The target is a Ppx/GppA phosphatase N-terminal domain-containing protein from an Armatimonadota bacterium.

Target sequence: MRVGVIDIGSNSVLLLVGERVESGWRILIDTARITRLGEGFSAEQRLQPQAIERTLQAIDEYLSICRALKVERVIAVATAVVREARNQEAFVNAVRQRLSASSPAGSTNPPPPPQDAC

Starting minibinder: MSALERFRRFFRRQLRRRGLEEEFGEDDFEAVFDDEGVDDDEALETLAEMVIMALKRRRRRGRRDYYFVLR

Every structure and every effect on binding described here comes from computer prediction rather than measurement.

## Design 1: Glu30Ile

The starting minibinder is the first reference, the best design so far. Its Glu30 lies in a strand, forms a backbone hydrogen bond with target Ala78 and rests against target Arg83. Glu30Ile is predicted to strengthen binding and becomes the reference.

Isoleucine keeps both contacts and also reaches target Val82 and Val92. A hydrophobic side chain probably suits these helical valines better than a carboxylate, which is costly to remove from water.

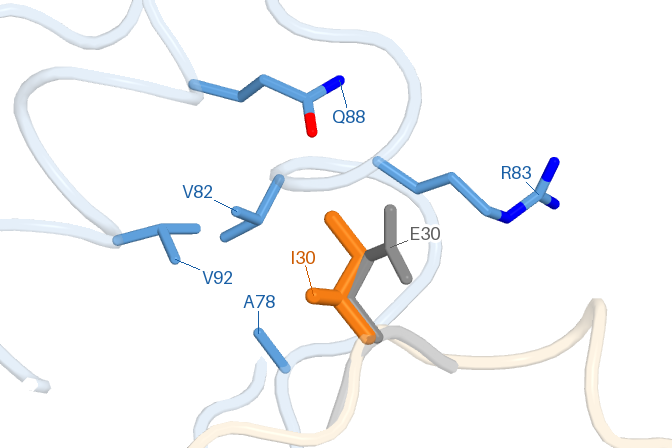
Glu30Ile beside target Ala78, Val82, Arg83 and Val92, with the old side chain gray, the new one orange and target residues blue. These views use one predicted model apiece and draw its polar contacts as dashes; the discussion ignores those that don't recur across predictions.

## Design 2: Phe29Leu, Leu55Ile, Arg58Glu, Arg61Lys

Binder Phe29 lies against target Val77, and Leu55 grazes target Asp7. Binder Arg58 forms a salt bridge with Asp7 and hydrogen bonds to the target backbone, while Arg61 pairs with target Asp30. The design comes out behind in the prediction.

Leu29 and Lys61 preserve their contacts, and Ile55 has no lasting partner. Glu58 loses the bridge and hydrogen bonds and sits near Asp30. Charge reversal beside these aspartates is the likeliest cause, though it is not tested alone.

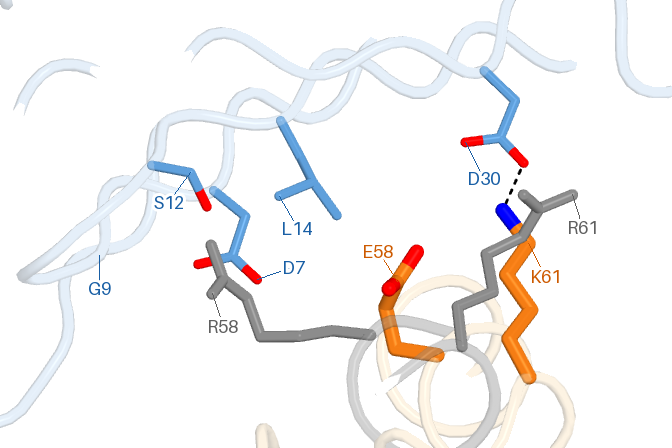
Arg58Glu and Arg61Lys with target Asp7, Ser12, Leu14 and Asp30.

## Design 3: Ile30Gln, Arg57His

Binder Ile30 covers target Val82, Arg83 and Val92. Arg57, in the binder's second helix, touches target Leu16 and forms a salt bridge with target Asp30. A weaker binder is expected.

Gln30 retains only the backbone bond, and His57 trades the salt bridge for a hydrogen bond. Losing either hydrophobic cover or charge pairing could be responsible.

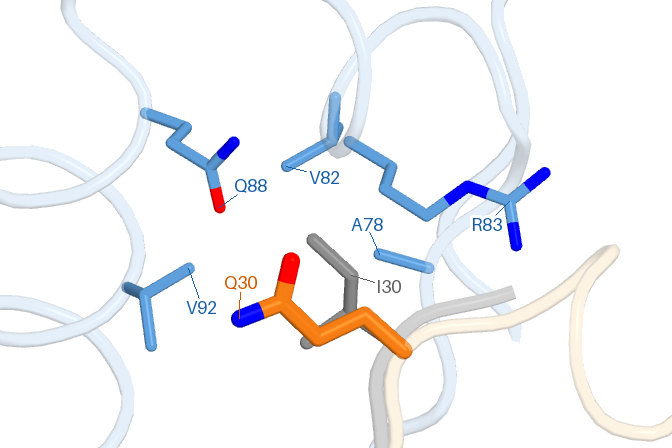
Ile30Gln with target Ala78, Val82, Arg83 and Val92.

## Design 4: Phe29Arg

Binder Phe29, in the loop before the strand, rests on target Val77. This mutation is predicted to weaken binding.

Arg29 still touches Val77 and gains a salt bridge with target Asp7, but binder Asp27 loses its backbone hydrogen bond to target Arg83. The new bridge apparently does not repay the loss of the ring and the disturbance nearby.

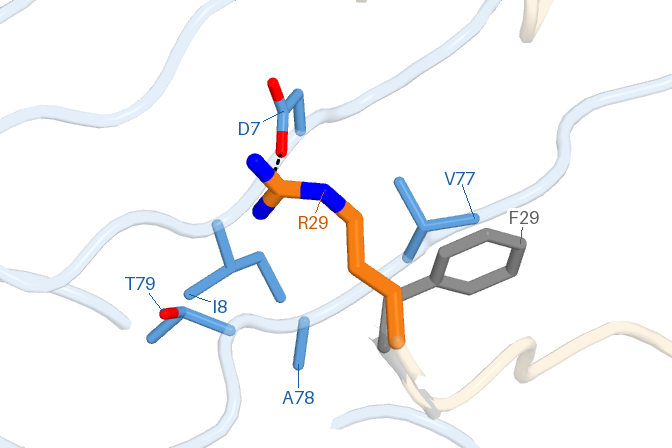
Phe29Arg with target Asp7, Val77 and Ala78.

## Design 5: Asp28Asn, Ala31Ile, Val32Lys, Tyr66Glu

Binder Val32 bonds backbone to backbone with target Ala76 and nestles against target Val95, Arg96 and Leu99. Binder Asp28 and Ala31 only brush the target, and Tyr66 has no regular contact. The prediction puts this design behind the reference.

The binder shifts: Ile31 takes over the bond to Ala76, Phe29 replaces Ile30 opposite target Ala78, and Lys32 is left almost out of contact. The strand may slip because lysine is unsuited to the hydrophobic site, because Ile31 competes for it, or both.

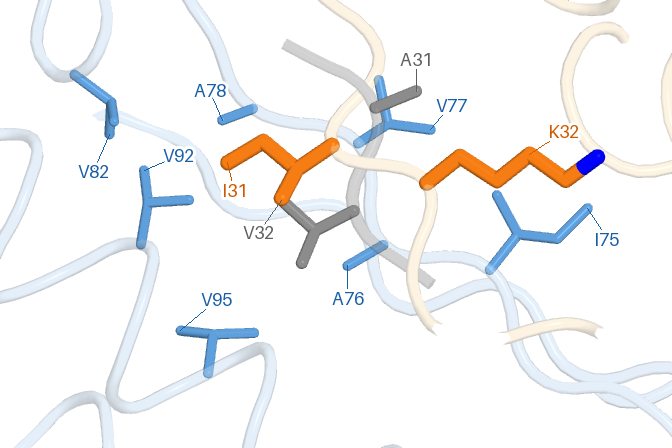
Val32Lys and Ala31Ile with target Ala76, Ala78, Val92 and Val95.

## Design 6: Asp28Val, Glu49Pro, Ala54Val, Arg57Glu

Binder Asp28 skims the target. In the second helix, Glu49 pairs with target Arg20, Ala54 fits against target Val5 and Leu16, and Arg57 pairs with target Asp30. This design is expected to be a much weaker binder.

The prediction finds no reliable placement, so any explanation rests on chemistry. Proline disrupts helices, valine may crowd the space alanine occupied, and Glu57 would face another negative charge.

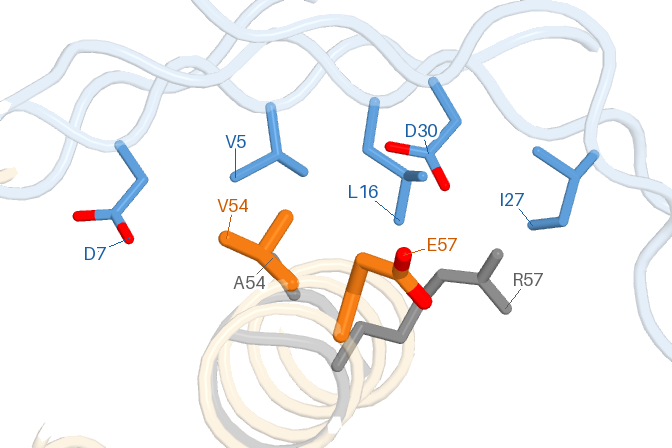
Ala54Val and Arg57Glu with target Val5, Leu16 and Asp30.

## Design 7: Thr46Ala, Met53Glu

Both residues sit in the binder's second helix and touch target Trp25, and Thr46 also meets target Met1. The pair comes out ahead in the prediction, and both mutations enter the reference.

Ala46 keeps the same neighbors, while Glu53 contacts target Leu16 instead. Alanine favors helices more than threonine and may let this one sit closer, but neither mutation can be credited separately.

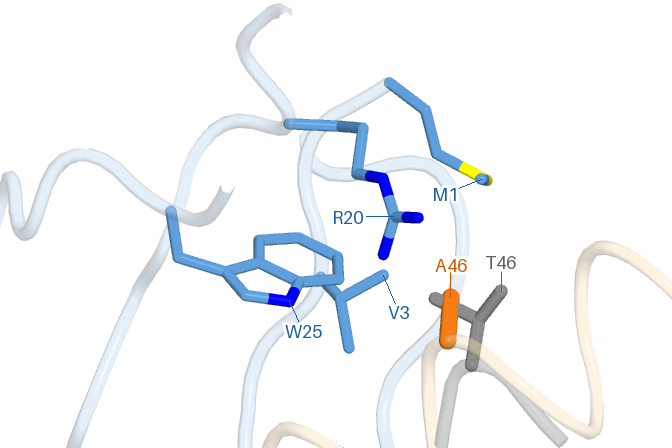
Thr46Ala with target Met1, Val3 and Trp25.

## Design 8: Phe7Leu, Phe29Met, Leu47Met, Glu53Phe

Binder Phe7, in the first helix, touches target Ile75. Binder Phe29 touches target Val77, Leu47 covers target Val3, Arg73 and Ile75, and Glu53 meets target Leu16. Together the mutations are predicted to weaken binding.

Leu7 hardly reaches Ile75, Met47 loses Val3, and Phe53 contacts target Trp25 instead of Leu16. Met29 adds target Thr79, but binder Arg61 loses its salt bridge. All the new residues are hydrophobic, which suggests that shape matters too.

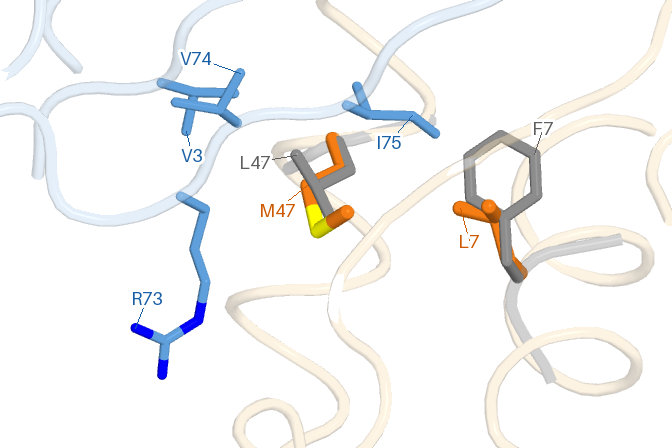
Leu47Met and Phe7Leu with target Val3, Arg73 and Ile75.

## Design 9: Glu42Gln, Ala46Val

In the second helix, binder Glu42 grazes target Met1, and Ala46 lies against Met1 and target Trp25. The design falls far behind in the prediction.

Gln42 has no lasting contact. Val46 keeps its neighbors, but binder Glu49 loses a hydrogen bond to Trp25. Valine is branched like the earlier threonine, so position 46 may prefer a small residue, although the contacts do not explain so large a drop.

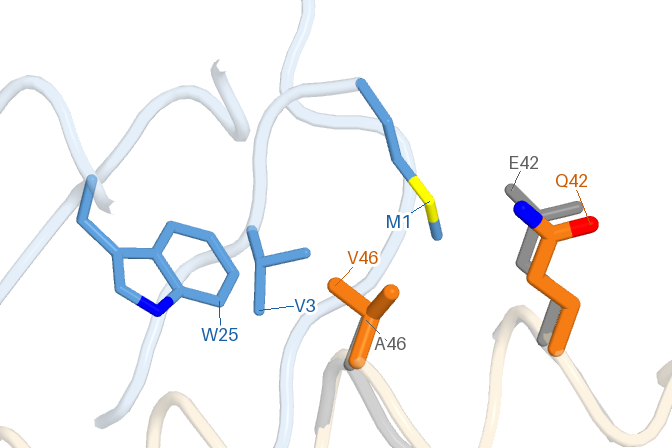
Ala46Val and Glu42Gln with target Met1, Val3 and Trp25.

## Design 10: Gly37Lys

Gly37 sits in the loop between the binder's strand and second helix, with no regular target contact. The mutant is expected to be a stronger binder and becomes the reference.

Lys37 reaches target Ser103 and forms a hydrogen bond with it, while neighboring Val38 now touches target Arg73. The longer side chain probably extends the interface, and replacing glycine may also steady the loop.

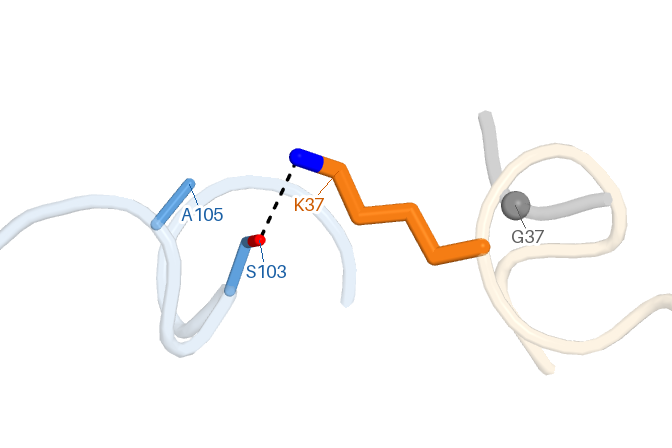
Gly37Lys with target Ser103 and Ala105.

## Design 11: Val32Ile, Val38Ile, Ala43Ser, Tyr66His

Binder Val32 pairs with the backbone of target Ala76 and contacts target Val95, Arg96 and Leu99. Binder Val38 and Ala43 both touch target Arg73, while Tyr66 has no steady partner. The combination is predicted to strengthen binding, and all four mutations are carried forward.

Ile32 keeps its contacts and adds packing against target Ala76 and Val92. Ser43 forms a hydrogen bond with Arg73, Ile38 stays against it, and His66 remains free. Fuller packing and the new bond plausibly outweigh the loss of binder Asp40's salt bridge to Arg73 and Arg58's hydrogen bonds to the target backbone.

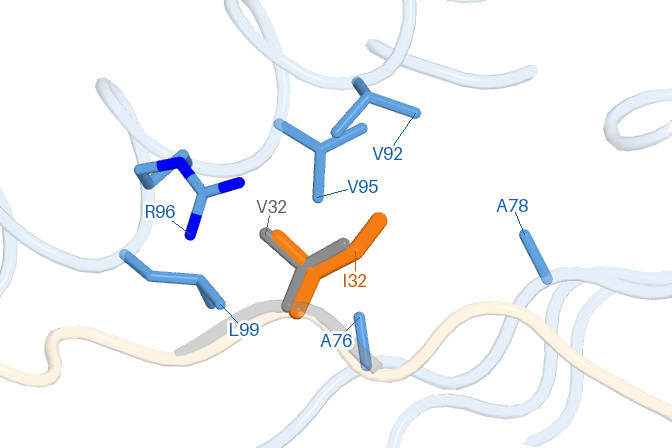
Val32Ile with target Ala76, Val92, Val95, Arg96 and Leu99.

## Design 12: Phe29Tyr, Asp34Pro, Leu47Arg, Arg71Tyr

Binder Phe29 rests on target Val77, Asp34 forms a hydrogen bond with target Ser100, and Leu47 covers target Arg73 and Ile75. Binder Arg71 has no regular contact. Much weaker binding is predicted.

Tyr29 moves to target Thr79, Pro34 loses the hydrogen bond, and Tyr71 stays free. Arg47 puts a positive charge against hydrophobic Ile75 and beside positive Arg73, making it the leading suspect.

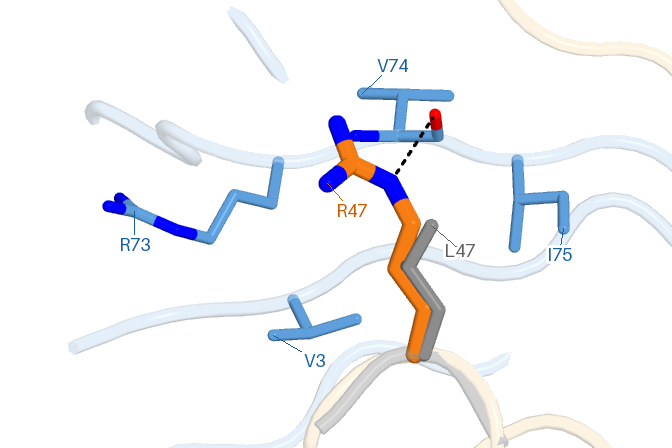
Leu47Arg with target Val3, Arg73 and Ile75.

## Design 13: Asp39Asn, Arg59Val

Neither binder Asp39, in a loop, nor Arg59, in the second helix, touches the target consistently. The prediction is essentially unchanged, so the reference stays.

The replacements make no steady contacts either, which probably explains why these charges are dispensable.

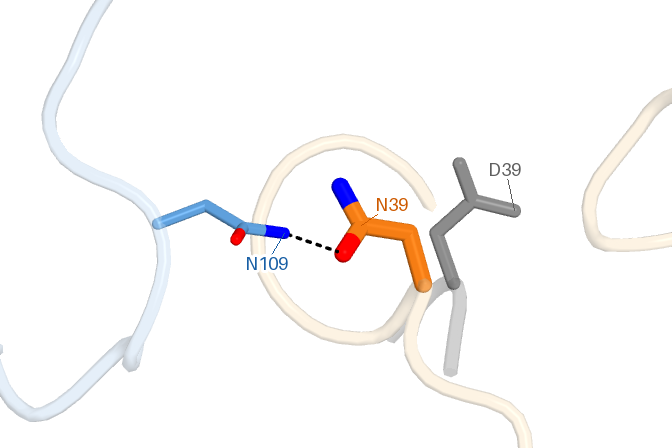
Asp39Asn with target Asn109.

## Design 14: Ile30Leu

Binder Ile30 pairs with the backbone of target Ala78 and contacts target Val82, Arg83, Gln88 and Val92. The mutant comes out level in the prediction and is not adopted.

Leu30 keeps the backbone bond but packs only against Arg83, while binder Lys37 gains a hydrogen bond to the backbone of target Ser100. Hydrophobic character may matter more at position 30 than the exact contacts.

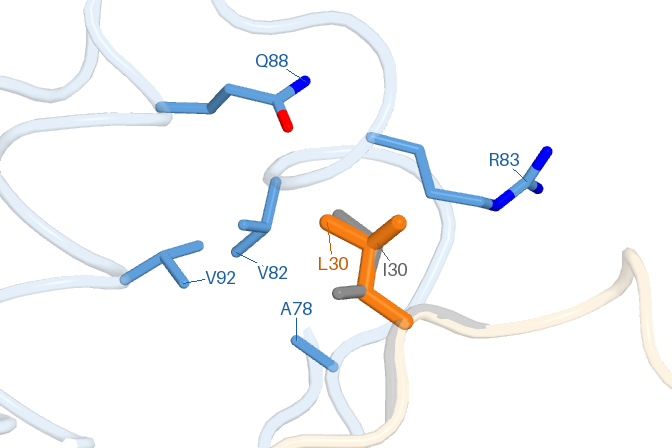
Ile30Leu with target Ala78, Val82, Arg83, Gln88 and Val92.

## Design 15: Asp28Gln, Phe29Tyr, Ser43Tyr, Leu55Lys

Binder Asp28 and Leu55 only brush the target, Phe29 rests on target Val77, and Ser43 forms a hydrogen bond with target Arg73. The prediction places this design far behind.

Gln28 stays marginal, and Tyr29 leaves Val77. Tyr43 spreads over target Met1, Val3, Glu72 and Arg73, and Lys55 gains a salt bridge with target Asp7. These added contacts do not explain the drop; losing Phe29's packing or crowding at position 43 might.

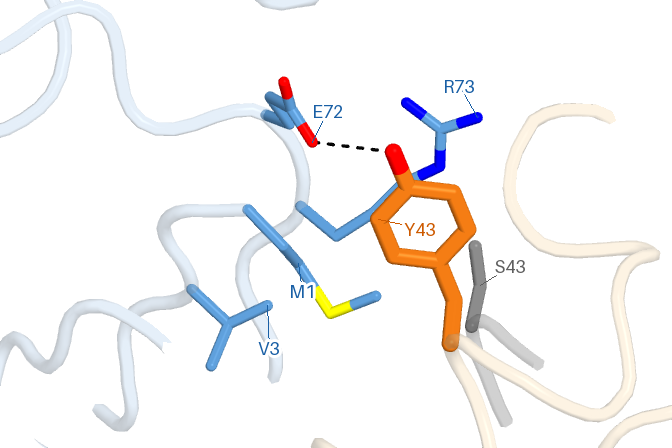
Ser43Tyr with target Met1, Val3, Glu72 and Arg73.

## Design 16: Arg13Gln

Arg13, in the binder's first helix, has no regular target contact. Predicted binding is about the same, and the reference is kept.

Gln13 is likewise away from the interface, so its lack of charge probably matters little.

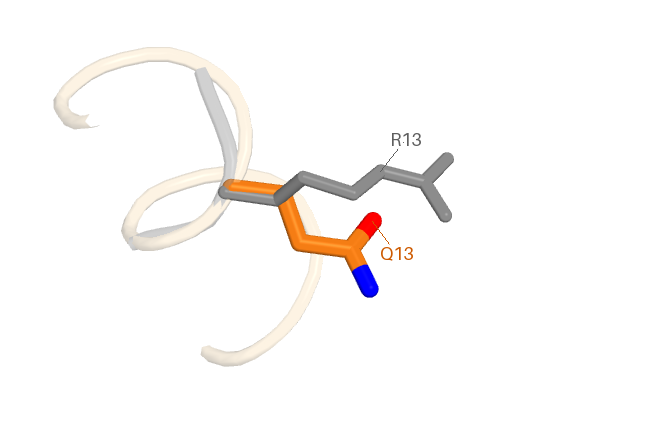
Arg13Gln, with no target residue close enough to draw.

## Design 17: Asp28Asn, Asp39Asn

Both are binder loop residues: Asp28 skims target Ala78, Thr79, Ala80 and Arg83, while Asp39 has no steady partner. This design is expected to bind about as well as the reference and is not adopted.

Asn28 gains packing and a backbone hydrogen bond with Arg83, while binder Ile30 loses target Gln88 and Asn39 stays free. The gain at this edge may be too small to matter.

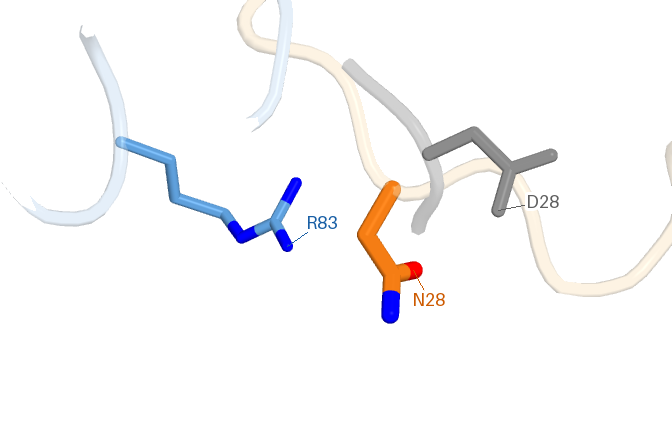
Asp28Asn with target Arg83.

## What the predictions favor

Design 11 is the best overall and is expected to be a much stronger binder than the start. It carries Glu30Ile, Val32Ile, Gly37Lys, Val38Ile, Ala43Ser, Thr46Ala, Met53Glu and Tyr66His.

Final sequence: MSALERFRRFFRRQLRRRGLEEEFGEDDFIAIFDDEKIDDDESLEALAEMVIEALKRRRRRGRRDHYFVLR

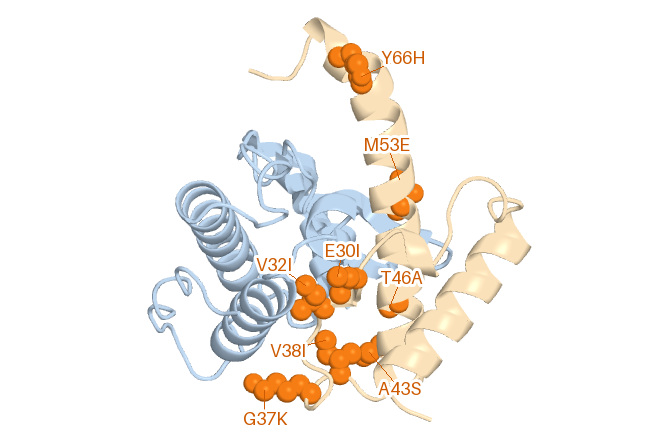
The final complex, with the target pale blue, the binder pale orange and side chains that differ from the start as orange spheres.

The predictions favor a binder strand that pairs with the backbone of target Ala76 and Ala78 and turns hydrophobic side chains toward the target's helices. Isoleucine or leucine serves at binder position 30, and isoleucine fits at 32. Phenylalanine is best kept at 29, against target Val77, since every design replacing it falls behind, though only arginine is tested alone. In the following loop, lysine at 37 reaches target Ser103.

The binder's second helix covers the target's sheet with hydrophobic Leu47, Met50, Val51 and Ala54, helped by Phe7 and Phe33 on target Ile75. Small residues appear preferable at 43 and 46, on evidence from combined mutations. Around this core, the favored charges are complementary: binder Glu49 faces target Arg20, Arg58 faces target Asp7, and Arg57 and Arg61 face target Asp30. Binder positions 13, 39 and 59 tolerate the substitutions tried.

The predictions argue against charged residues at binder positions 29, 32 and 47, acidic residues at 57 and 58, and proline within the second helix. Most of these warnings come from designs with several mutations, so they are inferences rather than isolated effects.